The target is the NTP pyrophosphohydrolase MazG-like domain-containing protein.

Target sequence: MTNELIKYAELIREWSTERGLHDKDPRKQILKLGEEAGELFAGIAKKKIDLVKDAVGDVFVVIIIYCQQKGIKIDEVLEAFNVTQRSYEENDNDSTLYSLKLMQKIGMLAADTIYSDNNNDIRLQVTWVLEDLLTVCQVKNLDFIECIEMAYNEIKDRKGEMKDGTFVKASDLENND

Starting minibinder: MDLKKYDFSKYLSDFNILVFASVYIRETGRENADEEEAAEIYFELNPDLSDEEKEKVKKLVKYYFKRYL

All structures and outcomes described here were predicted by computation, and none was measured.

With K58R/Y63H/R67K swapped in, the starting design became a stronger predicted binder. On the binder's third helix, Y63 had hydrogen-bonded to the target's N118 and D121, and the smaller H63 kept only D121. R67 had formed a salt bridge with the target's D112, whereas K67 paired with both D112 and D121. Position 58 made no steady contact either way, and the binder's L18 newly touched the target's N120. A positive charge shared between neighboring acids is a plausible source of the gain, though the changes were not separated. This variant became the parent, the best design so far and the base for further changes.

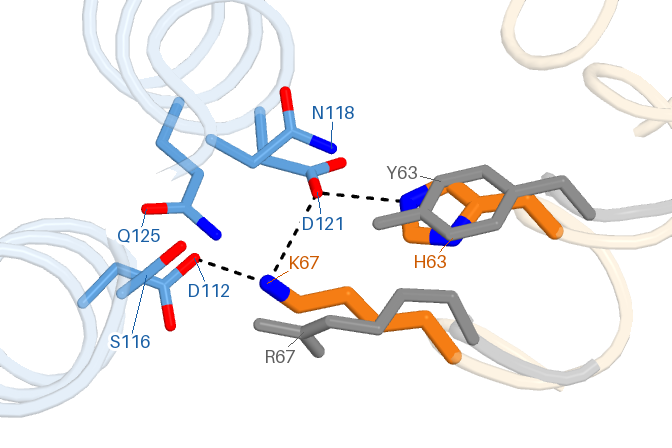
R67K and Y63H near the target's D112, N118 and D121, with old side chains gray, new ones orange and target residues blue. Here and below, any dashes link polar atoms that lie close in one sampled model; the discussion ignores those that don't recur across predictions.

The predicted effect of Y6F/L18A/V19I on binding was severely detrimental. In the parent, Y6 in the N-terminal loop had lain against the target's V83 and hydrogen-bonded to S87. On the first helix, L18 had touched the target's N120 and V19 its A80. The variant had no reliable bound structure, so its contacts could not be read. A lost hydroxyl, a shortened leucine and extra bulk against A80 were all possible causes.

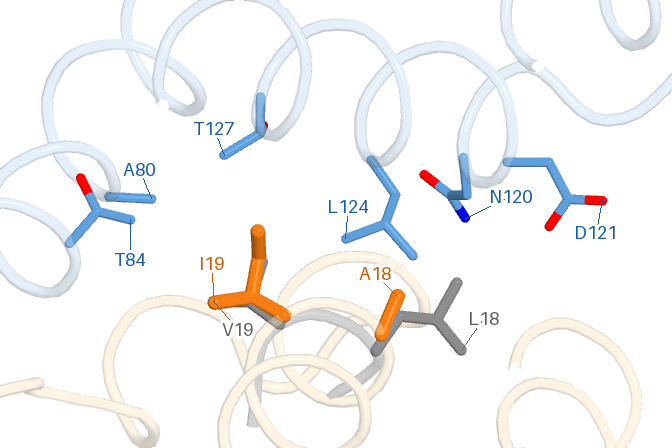
V19I and L18A with the target's A80, N120 and L124.

V19L/Y68H appeared to impair predicted binding badly. The binder's Y68, near the end of the third helix, had rested against the target's M108, L124 and W128 and made hydrogen bonds to D121 and Q125. Tyrosine suits such a mixed site because it carries a polar tip on a hydrophobic ring. Histidine is shorter and more polar, and leucine at 19 may have crowded the target's A80, but the model found no dependable pose in which to check either idea.

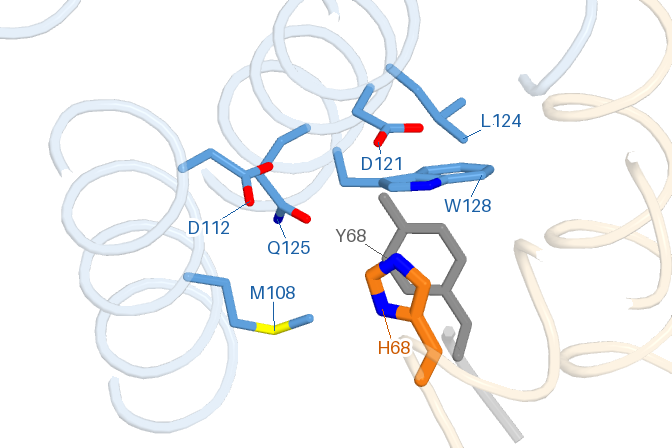
Y68H among the target's M108, D121, L124, Q125 and W128.

For D14S/F15L on the binder's first helix, predicted binding was far below the parent's. D14 had only grazed the target's N120, but F15 had nestled among the target's V77, A80, L124, E76 and R123. Although E76 and R123 are charged, their carbon stems can help enclose a ring. The variant could not be placed with confidence, and the broad contacts of F15 made its loss the likelier explanation.

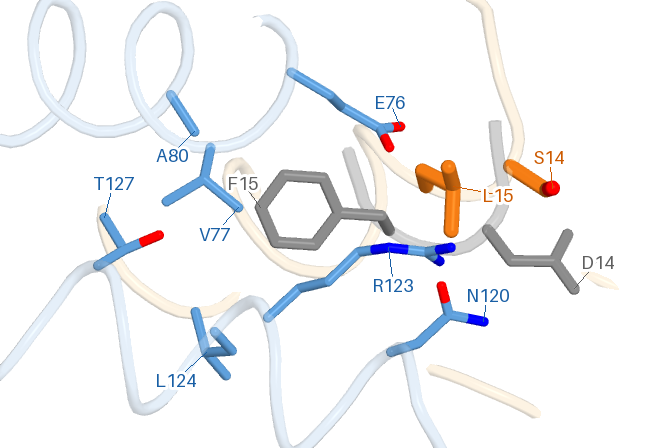
F15L and D14S, laid onto the parent's pose, near the target's V77, A80, N120 and L124.

F15A/V19K pushed predicted binding steeply downward, leaving no trustworthy complex. Alanine removed the ring from the target pocket that F15 had occupied, while lysine put a long, charged side chain where valine had met the target's A80. Either could have disrupted this largely hydrophobic patch.

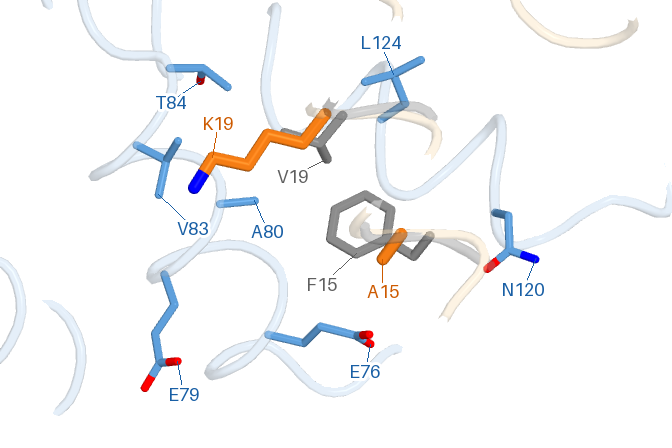
F15A and V19K, overlaid on the parent's pose, with the target's E76, A80, V83 and L124.

Swapping in K5P/S13N/L18V gave a much weaker predicted binder with no credible docking position. The two loop residues had contributed little directly, since K5 had no steady partner and S13 only brushed the target's E76. L18 had leaned on the target's N120. Valine has less reach than leucine and favors helices less, and proline restricts the backbone, but the old contacts did not clearly account for so large a loss.

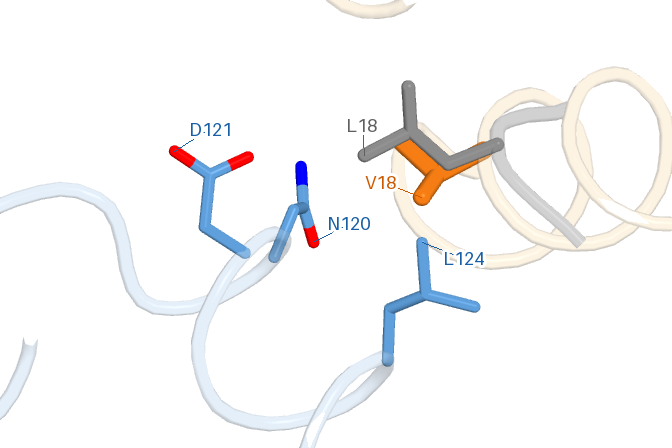
L18V beside the target's N120, D121 and L124.

The computed effect of D14N/R26Q on binding was unfavorable. N14 skimmed the target's N120 just as D14 had. R26, on the binder's first helix, had lain against the target's T84, hydrogen-bonded to its backbone and formed a salt bridge with E131. Q26 gave these up and touched the target's R86 instead. The loss probably arose here, as glutamine has neither the length nor the charge of arginine.

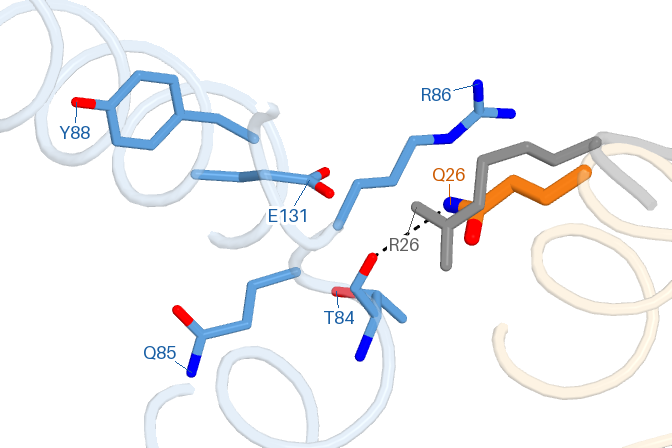
R26Q with the target's T84, R86 and E131.

D2V/L69M appeared to improve predicted binding. The changes sat at opposite ends of the binder. D2 had made no steady contact, whereas V2 lightly touched the target's V83, and position 69 had no steady partner as leucine or methionine. A nonpolar side chain may suit V83 better than an acid does, but so faint a contact explained little. Both changes were carried forward in the new parent.

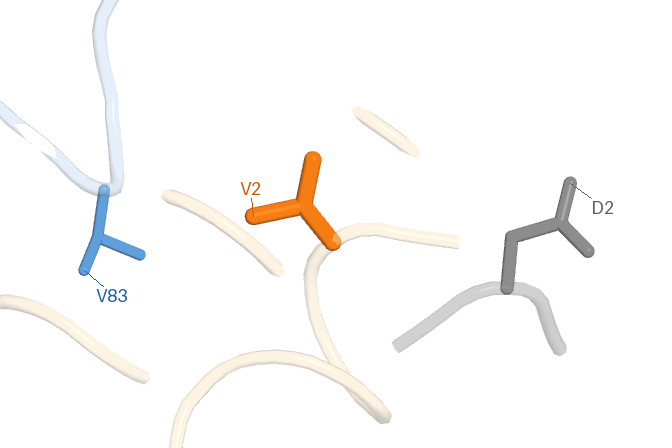
D2V near the target's V83, with the old binder laid onto the new pose.

With H63Y/Y68I on the binder's third helix, predicted binding fell far below the parent's, and the pose became uncertain. H63 had hydrogen-bonded to the target's D121, but tyrosine had done that too in the starting design. Suspicion therefore fell more on I68, which had no ring to spread over the target's M108, L124 and W128 and no hydroxyl to offer D121 and Q125.

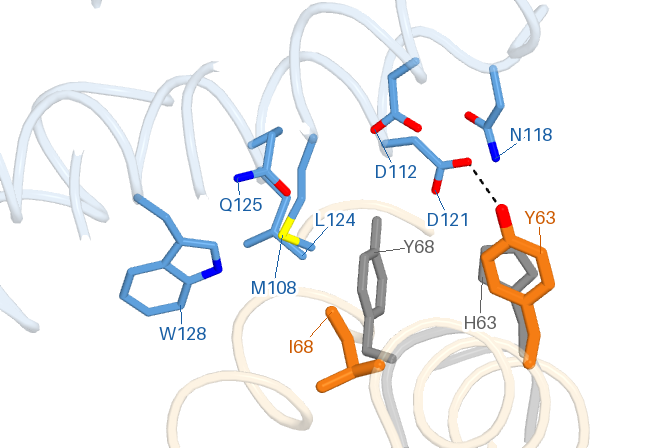
Y68I and H63Y with the target's M108, D121, Q125 and W128.

Y6K/F15P drove predicted binding sharply down, and no convincing complex emerged. Lysine replaced the loop aromatic that had covered the target's V83. Proline took away the ring lodged beside the target's A80 and L124, and it also constrained the backbone of the binder's first helix. Both changes plausibly cost hydrophobic contact.

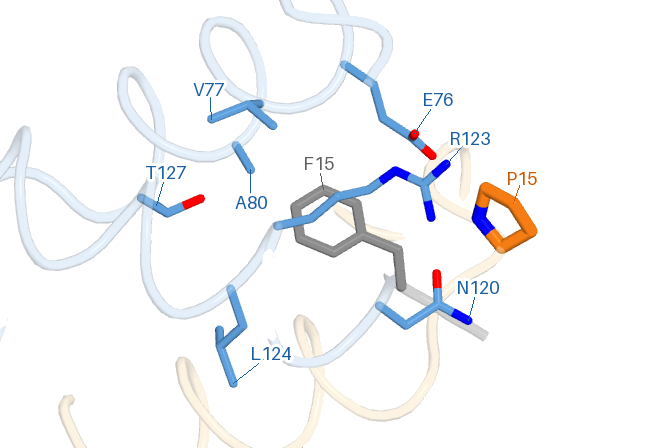
F15P, placed on the parent's pose, among the target's V77, A80, R123 and L124.

Once F15D/H63Y was swapped in, the design was expected to bind far more weakly and could not be docked reliably. Position 63 traded the histidine facing the target's D121 for the original tyrosine. The harsher change was probably at 15, where a short acid was ill suited to the target's V77, A80 and L124 and might have been repelled by E76, despite the nearby R123.

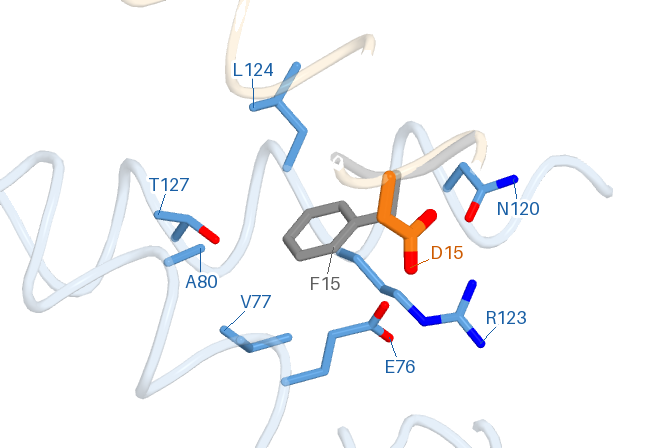
F15D, superimposed on the parent's pose, with the target's E76, A80, R123 and L124.

The effect of V2T/F15I on modelled binding was detrimental. T2 lost the light touch on the target's V83. I15 stayed in the pocket against the target's E76, A80, R123 and L124, picking up T127 but no longer reaching V77. The surrounding contacts shifted too: the binder's V19 left the target's A80, while F8 met V83, D14 hydrogen-bonded to N120 and L18 met L124. Isoleucine could thus occupy the site in this variant, but it seemed to fit less well than the flat ring of phenylalanine.

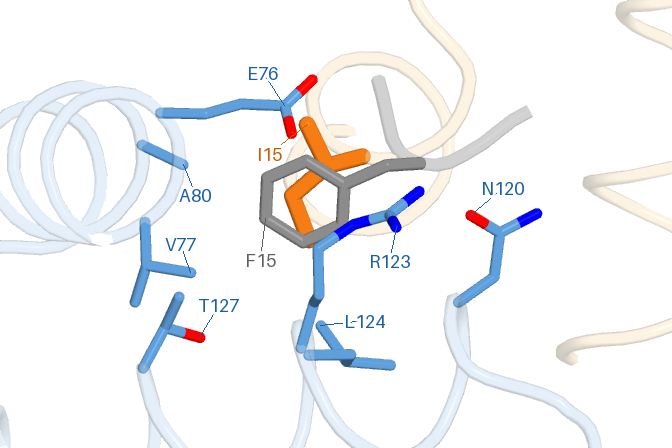
F15I among the target's E76, V77, A80, R123, L124 and T127.

K5E/Y64F appeared to strengthen predicted binding. In the N-terminal loop, K5 had lacked a steady partner, whereas E5 formed a salt bridge with the target's R86. On the third helix, F64 sat against the target's L124 and W128 as Y64 had, shedding a hydroxyl that had made no hydrogen bond to the target. The binder's V2 also reached the target's R86, and R26 regained a salt bridge with E131 that had lapsed in the parent. Better charge pairing and a more hydrophobic ring may both have helped. This variant became the parent.

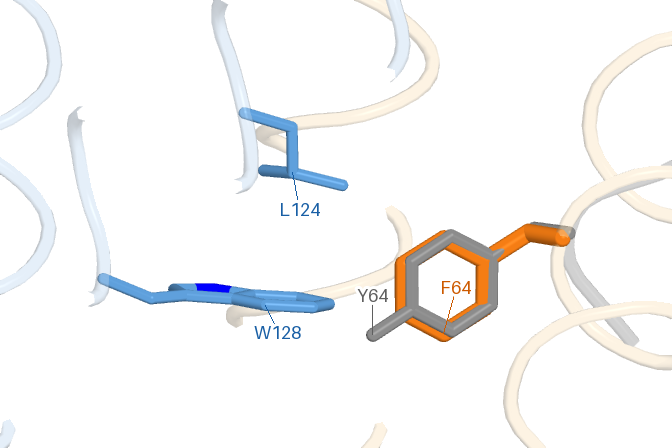
Y64F against the target's L124 and W128.

For S22V/E55A/K66E, predicted binding was about level with the parent's. S22 on the first helix had touched and hydrogen-bonded to the target's W128. V22 exchanged that bond for nonpolar contact with both L124 and W128, while the binder's F15 slipped off the target's V77. Positions 55 and 66 on the third helix had no steady contacts before or after. Gains and losses may have cancelled, and the parent was retained.

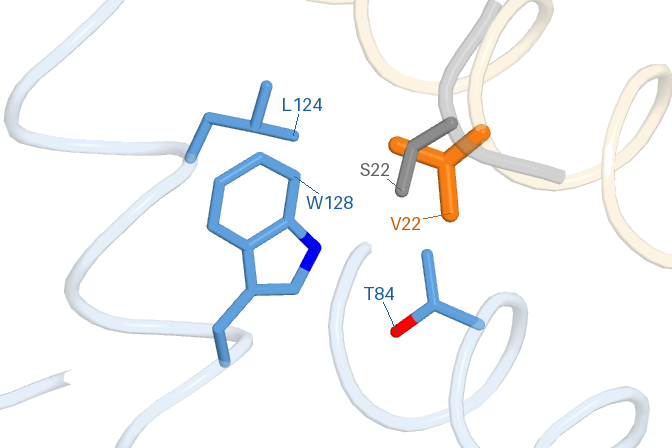
S22V near the target's T84, L124 and W128.

D34T/E37K left predicted binding essentially where it was. These residues, in a loop and on the binder's second helix, had no steady contact with the target in either form, which probably explains why altering their charge mattered so little. The binder's Y68 lost some packing against the target's D121 without evident cost. The changes were not kept.

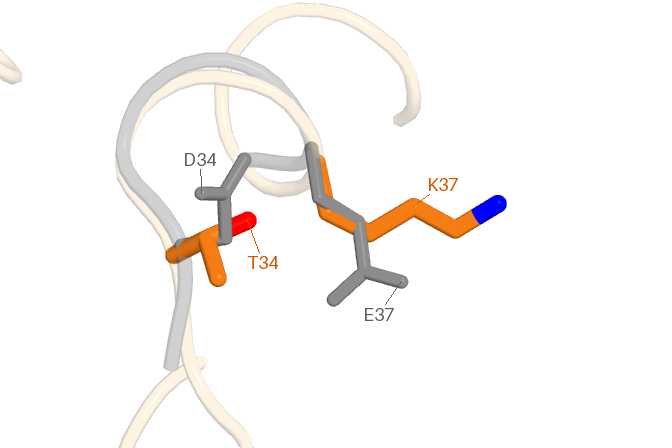
D34T and E37K, with no target residue close enough to be drawn.

Swapping in E5A/Y68L produced a far weaker predicted binder whose placement was unreliable. Alanine removed the charge that had paired with the target's R86. Leucine kept position 68 hydrophobic but could not hydrogen-bond to the target's D121 and Q125. Earlier parents had docked without an acid at 5, which pointed to the tyrosine as the greater loss.

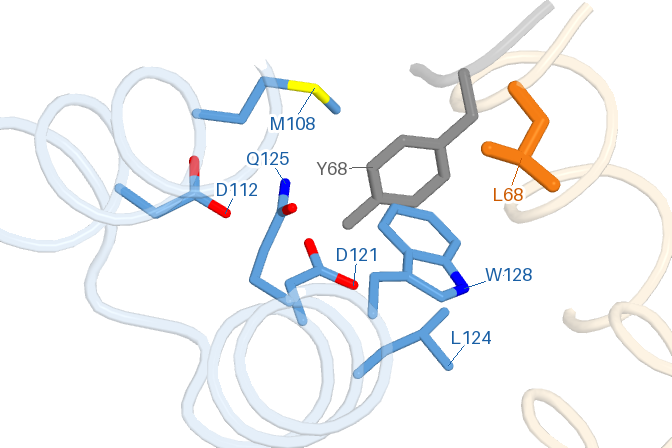
Y68L with the target's M108, D121, Q125 and W128.

The predicted effect of L18A/Y68I on binding was strongly detrimental, although the contacts could still be read. A18 lost the target's N120 and only grazed L124. I68 still touched the target's L124 and W128 but lost M108, Q125 and D121, hydrogen bonds included. The binder's F15 and F64 also came away from the target's L124, and H63 no longer pressed against D121. A new contact between the binder's V23 and the target's T84 did not compensate. The smaller side chains seemed to loosen the surrounding interface as well as their own sites.

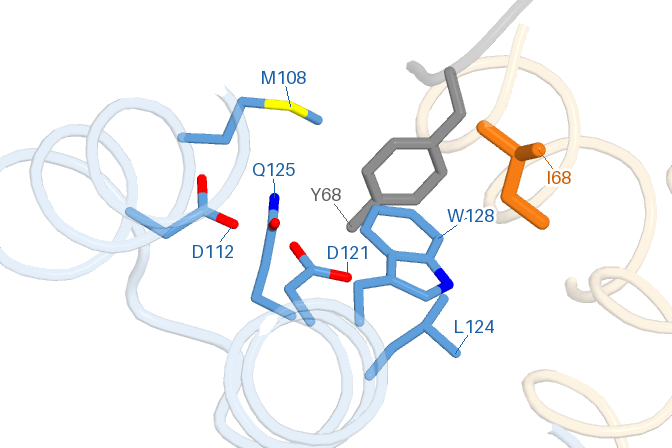
Y68I among the target's M108, D121, L124, Q125 and W128.

The best design overall was the K5E/Y64F variant, which was predicted to bind far better than the starting design and had a confidently modelled interface. In full, it carried D2V/K5E/K58R/Y63H/Y64F/R67K/L69M.

Final sequence: MVLKEYDFSKYLSDFNILVFASVYIRETGRENADEEEAAEIYFELNPDLSDEEKEKVRKLVKHFFKKYM

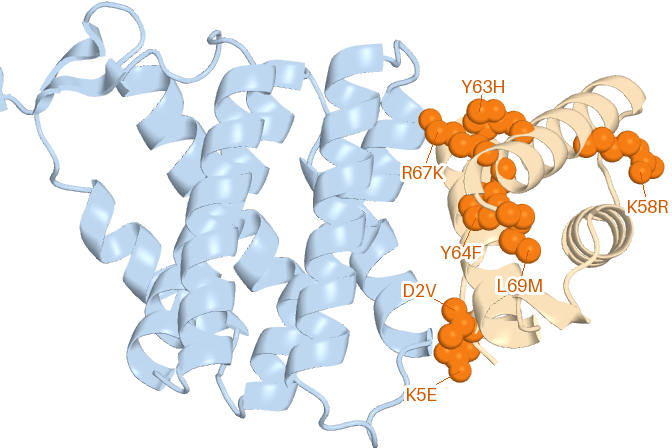
The final complex, with the target pale blue, the binder pale orange and the side chains that differ from the start shown as orange spheres.

The predictions favored a binder built around two aromatic anchors. One was F15, in the target pocket formed by E76, V77, A80, R123 and L124. The other was Y68, combining contact with the target's M108, L124 and W128 and hydrogen bonds to D121 and Q125. Every variant that replaced either fared worse, though each also carried another change. Supporting them were F64 against the target's L124 and W128, L18 at N120, V19 at A80, and V2 and Y6 over V83. Serine or valine seemed acceptable at binder position 22, beside the target's W128.

Around this core, the predictions favored complementary polar groups: K67 between the target's D112 and D121, H63 at D121, R26 reaching E131 and the backbone of T84, and E5 opposite R86. They argued against smaller, aliphatic or charged replacements for the anchors, and more tentatively against shortening L18, enlarging V19 or neutralizing R26. Changes at binder positions 34, 37, 55 and 66, which made no steady target contact, appeared to be tolerated but brought no predicted gain.